The starting design is a 92-residue minibinder of four helices, modelled against a PilZ domain-containing protein from Roseburia. Its third helix lies across a group of the target's strands, with the first and fourth helices making contact on either side.

Target sequence: MKLYELGTGEPVQVLVKVENASAEYDSTVAFGKEGILLIEPIRYDGKIINFSGDKVHISVIYMEDGIKPLIWEGCRMQTVQAGKEKYHAIVCKRDGMKWNRRQAYRQYLGLDGTLSIDSTRANHSVIVKDISATGVSFVGMPDMNYLSMGPFHLTFEDKASRLKVQLTGTAVRQEPVDETKVIVGCKVKQANLDLGTYVASKQKQEIARRHGN

Starting binder: SFEEELDELKKELKILDKMKDEALRTGKVDKEKITKQMKKVYKKAKKLEKKIGSPKRYKRLHKLFLEFVAIARVILFEFLGIDNVDEFFAQF

Folding the sequences together gives this model.
């Protein structure tokens, strides 16, 4: 299936990757014709995002029959004007391929956080390393056994987003980094906000900052 | 009339589309001829844009504008080495 075979009005997602960041943006097909697809402009904070630069990798995602994700990788994308309206023009010569949406991407944070172990009620300073819709990792001390600590609360402040994130979880993995640090991978049980939305917002902010007007 | 001019625009757009299809098939294009055809289509579309008196007419013309921009983008990018479609048409 070619990208330009998508019909007017069909929902698509644009996956943008820049260095260590990636984000998905929702859009709608405006027009398809052999060789090119036009989609409704992607906006952030009211402004049309210009996804330009040699290090920007564009993919388009479409849910065939509403359930079968297809991806077109290696797309080229530009803002174009048609009459009085603006669109993103996308070119991809490859066929759509089956895509596994279950690959959870992780947003790097590097933020100071407080780990509170429920059983001991002790607070520990950690570095919150990265976060996904279902997981979080932090940097901890090598002499602690986080795998046996049981449930915990983790709190960190994201000043750039004006948010205080509070979550609960359990450690599922502990890997040494060096003699002074371990990385602890955790499954999130509950949070005071939708982590998927939070992660998506952080990724969109980073992409917009690097390639916005 | 609007209907007659819209039909003329559709005809000129089909000619341009056939030039694009042949260029994609052969890998070659007469740059002067296809540029003249793009200019002709663009000018007809802009002239009609000034005569829109209803939302229904706007939607019909806008659909042809979308098709034109798509075809023109393929021609400009693949065969003429021009990345900025809007800047190219601003000179007309």
């Amino acid at each position: 299936m070619k990208l330009y075979e998508l019909g007017t009005g069909e929902p698509v997602q644009v996956l943008v990757k820049v260095e260590n960041a990636s984000a998905e943006y929702d859009s709608t097909v405006a027009f398809g014709k052999e060789g090119i697809l036009l989609i409704e402009p992607i906006r952030y904070d009211g402004k049309i995002i210009n996804f330009s630069g040699d290090k920007v990798h564009i993919s388009v995602i479409y849910m065939e029959d509403g359930i079968k994700p297809l991806i077109w990788e290696g797309c080229r994308m530009q803002t174009v004007q048609a009459g009085k309206e603006k669109y993103h023009a996308i070119v991809c010569k490859r066929d759509g391929m089956k895509w596994n949406r279950r690959q959870a991407y992780r947003q790097y944070l590097g933020l100071d956080g407080t780990l509170s172990i429920d059983s001991t009620r002790a607070n520990h300073s950690v570095i919150v390393k990265d976060i996904s819709a279902t997981g979080v990792s932090f940097v901890g001390m090598p002499d602690m056994n986080y795998l046996s600590m049981g449930p915990f609360h983790l709190t960190f402040e994201d000043k750039a987003s004006r948010l205080k994130v509070q979550l609960t979880g359990t450690a599922v993995r502990q890997e040494p980094v060096d003699e002074t640090k371990v990385i602890v991978g955790c499954k999130v049980k509950q949070a005071n906000l939708d982590l998927g939305t939070y992660v998506a917002s952080k990724q969109k902010q980073e992409i917009a900052r690097r390639h916005g007007n | 009339s609007f209907e007659e001019e819209l039909d003329e625009l559709k005809k000129e757009l089909k000619i341009l589309d056939k030039m694009k299809d042949e260029a994609l098939r052969t890998g070659k294009v007469d740059k002067e001829k296809i540029t003249k055809q793009m200019k002709k289509v663009y000018k007809k579309a802009k002239k009609l844009e000034k005569k829109i008196g209803s939302p229904k007419r706007y939607k019909r013309l806008h659909k042809l504008f979308l098709e034109f921009v798509a075809i023109a983008r393929v021609i400009l990018f693949e065969f003429l080495g021009i990345d900025n479609v809007d800047e190219f048409f601003a000179q007309f």

In the middle of the interface, the binder's L66, V69, A70 and V74 meet a nonpolar patch that includes the target's F31, I36, V80 and Y87. At one edge, the binder's D17 and E67 form salt bridges with the target's K33. All structures and outcomes here come from prediction, and none has been checked by experiment. Each variant carries one swap and is compared with the baseline, the best design up to that point.

What happens with D to N at position 83? This binder loop residue makes a backbone hydrogen bond to the target's Q78.

Result: The variant is a poorer predicted binder, and the model cannot place it with confidence. Asparagine keeps the backbone and roughly the shape of aspartate, so the missing negative charge may be what matters.

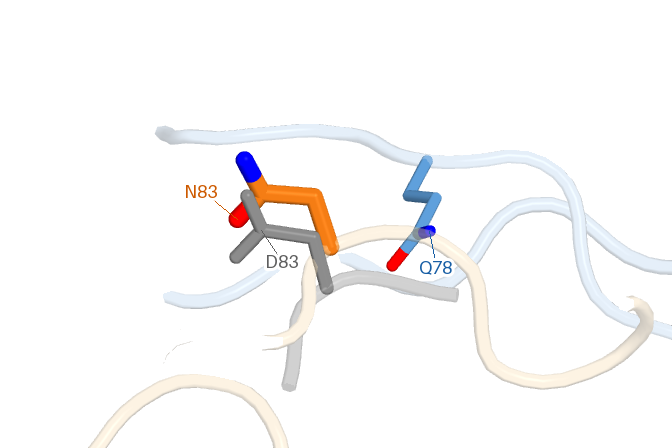
D to N at position 83 beside the target's Q78, with the old side chain in gray, the new one in orange and target residues in blue. Here and below, any dashes link polar atoms that lie close in one sampled model; the text counts only contacts that most of the models share.

How does F to W at position 77 fare? The phenylalanine, on helix 3, rests against the target's R76.

Result: The prediction is about level, and the baseline stays. Tryptophan extends to the target's M77, Q78 and V91, while the binder's D86 loses contact with the target's V80. A broader footprint brings no evident gain here.

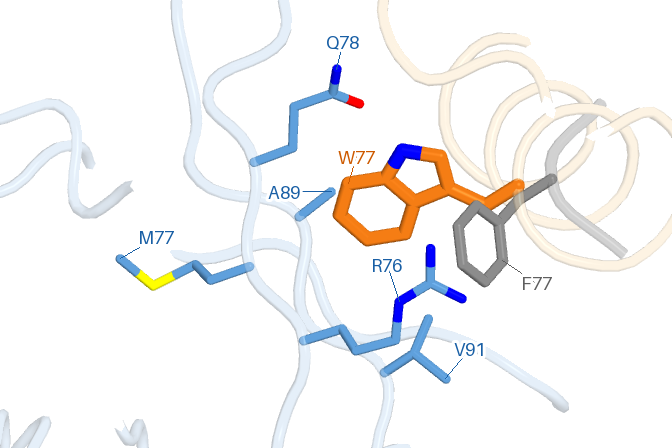
F to W at position 77, with the target's R76, M77, Q78, A89 and V91.

What about D to A at position 83, where the aspartate's backbone bonds to the target's Q78?

Result: The calculation disfavors it, again without a reliable placement. Both replacements remove the carboxylate, which might steady the loop or complement positive charge on the target. The backbone contact alone does not explain either loss.

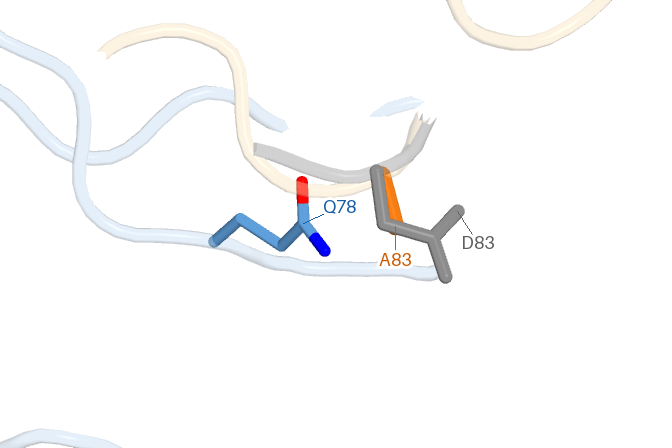
D to A at position 83, overlaid on the baseline's pose, with the target's Q78.

What does R to E at position 73 do? The arginine lies against the target's I36 and hydrogen-bonds to its Q78.

Result: Reversing the charge is computed to be roughly neutral, so the arginine stays. Glutamate keeps both partners, touches the target's A89 and forms a salt bridge with its R76. A long polar side chain of either charge apparently serves.

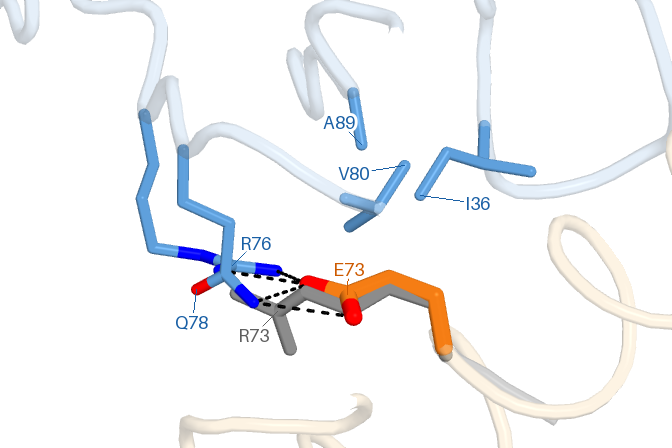
R to E at position 73, with the target's I36, R76, Q78, V80 and A89.

How does K to Y at position 20 play out? On helix 1, the lysine only grazes the target's E34.

Result: This variant is a far better predicted binder and becomes the baseline. Tyrosine lies against the target's K33 and hydrogen-bonds to the backbone of E34. Elsewhere, the binder's H62 and A70 pick up the target's A82 and L38, respectively. The ring probably suits the long carbon chain of K33, and its hydroxyl can anchor the neighboring loop.

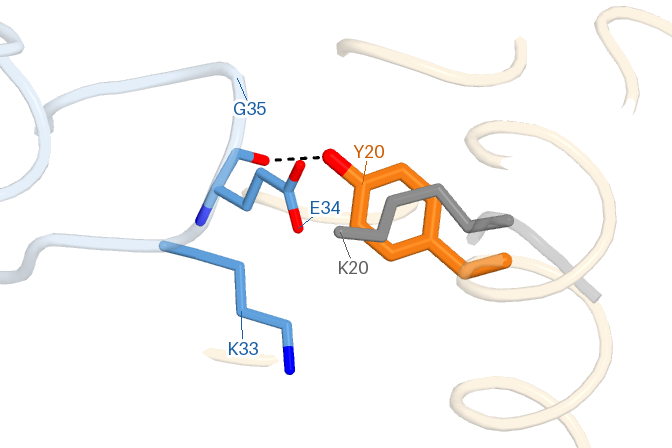
K to Y at position 20, with the target's K33, E34 and G35.

What follows from L to K at position 80? This helix 3 leucine has no consistent contact with the target.

Result: The variant comes out behind in the prediction. Lysine finds no steady partner either. Some packing is gained elsewhere, but the hydrogen bonds from the binder's D83 and D86 to the target's Q78 and Q81 disappear. The leucine may help position the loop and helix that follow it.

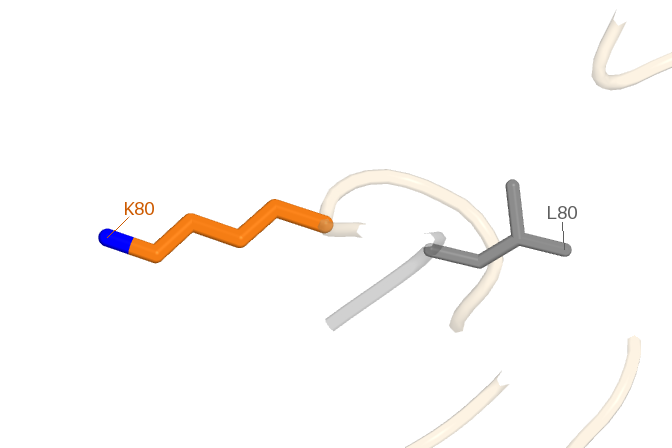
L to K at position 80, with the old binder overlaid on the new pose and no target residue near enough to draw.

What about Y to E at position 20? The tyrosine contacts the target's K33 and the backbone of its E34.

Result: The swap is computed to be strongly unfavorable, and the binder's placement becomes uncertain. Glutamate could in principle pair with K33, but it gives up the ring and the hydroxyl donor. It also likely crowds negative charge near the target's E34, which already sits close to the binder's D21.

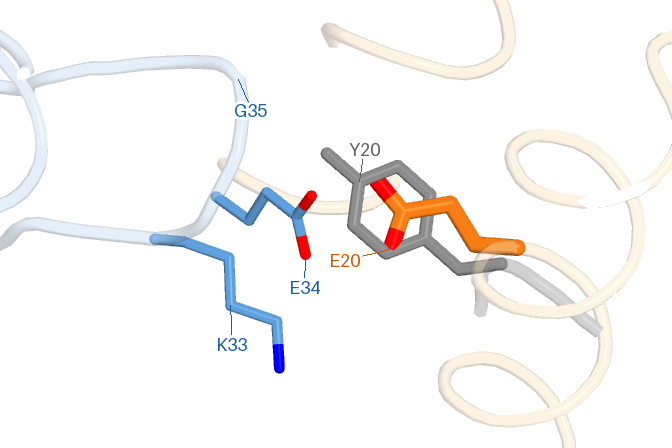
Y to E at position 20, overlaid on the baseline's pose, with the target's K33, E34 and G35.

How does F to E at position 65 fare? This helix 3 phenylalanine sits against the target's A82 and G83.

Result: The calculation strongly favors it, and the baseline now carries Y20 and E65. Glutamate only brushes those residues, while the binder's R73 gains contact with the target's V80 and the binder's E78 pairs with the target's R76. Removing a bulky ring at the rim may let the helix settle, though the contacts do not establish the cause.

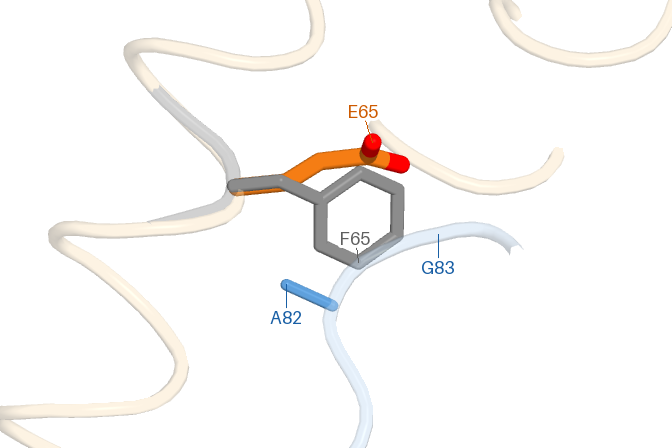
F to E at position 65, with the target's A82 and G83.

What does F to L at position 68 do? The phenylalanine is on helix 3 but makes no lasting contact with the target.

Result: The variant comes out ahead in the prediction, and L68 joins the baseline. Leucine also stays clear of the target, but other contacts shift. The target's L38 now meets the binder's L66 instead of A70, and the target's V80 meets the binder's V85 instead of R73. The effect is presumably indirect, through how the binder's helices fit together.

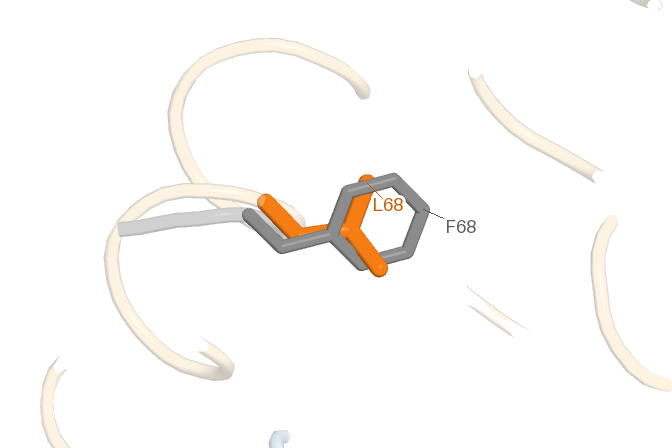
F to L at position 68, with no target residue near enough to draw.

What happens with V to T at position 74? The valine rests on the target's I36.

Result: Predicted binding hardly moves, and the baseline is kept. Threonine only skims the target's G35 and I36. Its similar size and branching may be enough at this spot.

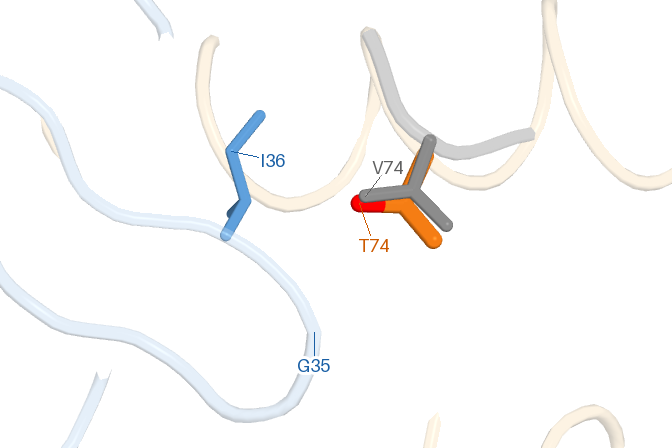
V to T at position 74, with the target's G35 and I36.

And F to Y at position 77, where the ring leans on the target's R76?

Result: The calculation has no clear preference, so phenylalanine remains. Tyrosine keeps the packing and adds a hydrogen bond to R76, perhaps one that merely replaces a bond to water. All the aromatic side chains tried here perform alike.

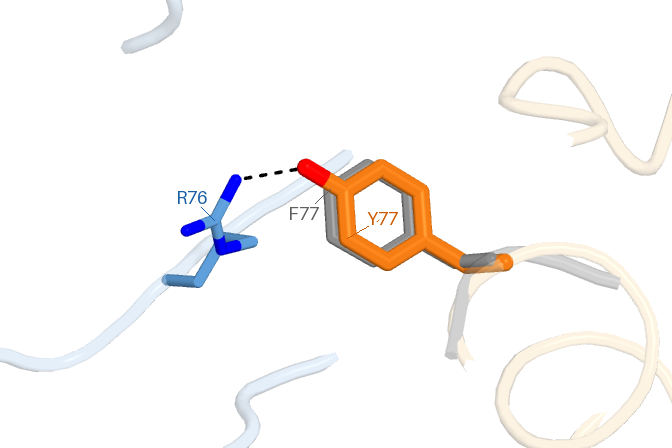
F to Y at position 77, with the target's R76.

How does E to L at position 67 turn out? The glutamate touches the target's F31 and K33 and forms a salt bridge with the latter.

Result: It is about as good a predicted binder as the baseline, which stays. Leucine keeps the packing against both residues without the salt bridge. Either that charge pair contributes little or the more nonpolar surface makes up for it.

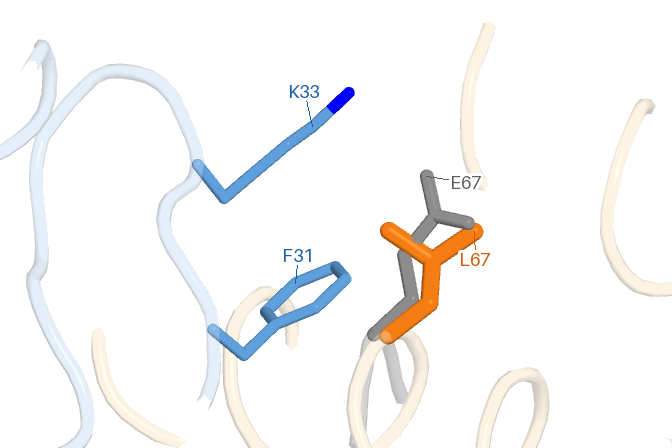
E to L at position 67, with the target's F31 and K33.

What about D to W at position 86? This helix 4 aspartate contacts the target's V80 and Q81 and hydrogen-bonds to the backbone of Q81.

Result: The variant falls far behind in the prediction. Tryptophan touches Q81 but loses the hydrogen bond, and both it and the binder's V85 come away from the target's V80. A compact carboxylate can accept a bond from a strand's backbone, whereas the large ring cannot and probably displaces helix 4.

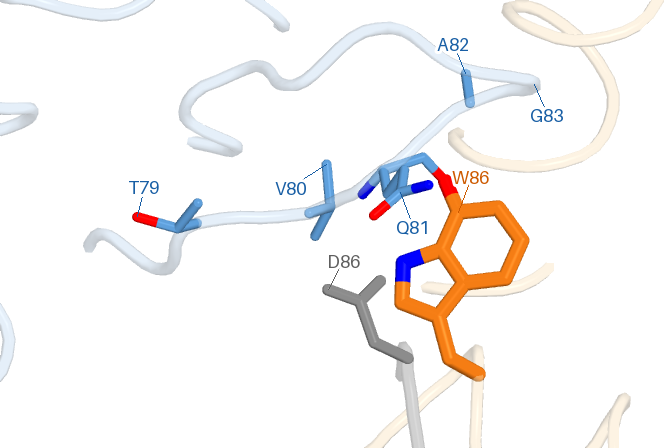
D to W at position 86, with the target's T79, V80, Q81, A82 and G83.

What does L to F at position 66 do? The leucine nestles among the target's F31, L38 and Y87.

Result: It makes a much poorer predicted binder, for which the model finds no dependable pose. Both side chains are hydrophobic, so shape is the likely problem: a larger, rigid ring may not fit the space that leucine fills.

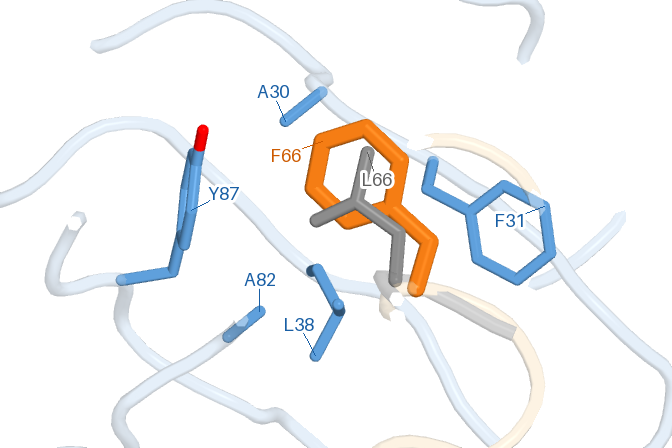
L to F at position 66, with the target's A30, F31, L38, A82 and Y87.

How does N to E at position 84 fare? This loop asparagine makes only slight contact with the target's Q78.

Result: The swap is computed to make little difference and is not kept. Glutamate stays just as marginal, although the binder's R73 gains packing against the target's Q78. This position seems more forgiving than its neighbor, D83.

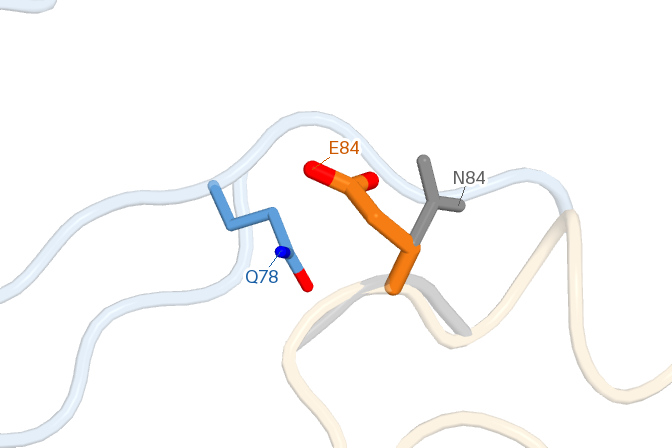
N to E at position 84, with the target's Q78.

The best design overall combines K to Y at position 20, F to E at position 65 and F to L at position 68. It is a far better predicted binder than the start, and its interface is modelled with confidence.

Final binder: SFEEELDELKKELKILDKMYDEALRTGKVDKEKITKQMKKVYKKAKKLEKKIGSPKRYKRLHKLELELVAIARVILFEFLGIDNVDEFFAQF

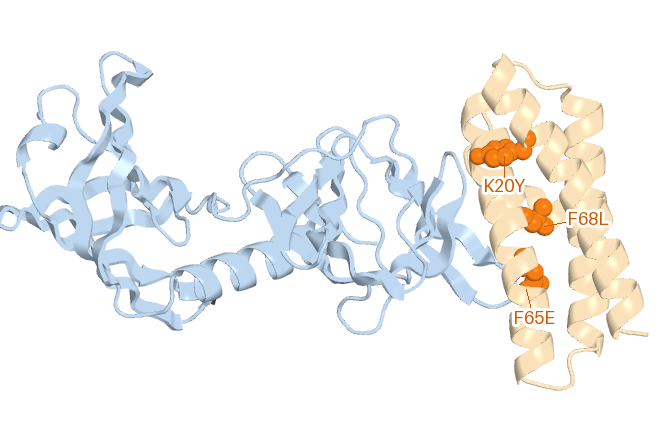
The whole final complex, with the target in pale blue, the binder in pale orange and the side chains that differ from the start as orange spheres.

For this target, the predictions favor a close-fitting center held at both edges. In the center, leucine at binder position 66 suits the target's F31, L38 and Y87, alongside H62, V69 and A70 of the binder, which were never varied. At one edge, tyrosine at position 20 covers the target's K33 and bonds to the backbone of E34. At the other, aspartates at positions 83 and 86 hold the target's strand at Q78 and Q81. Glutamate is preferred to phenylalanine at rim position 65, and leucine is the favored choice tried at 68 and 80, away from direct contact.

There is latitude at positions 67, 73, 74, 77 and 84, where extra contacts bring no clear computed gain. The predictions argue against bulky rings at 65, 66 and 86, glutamate at 20, lysine at 80, and removing the carboxylate at 83.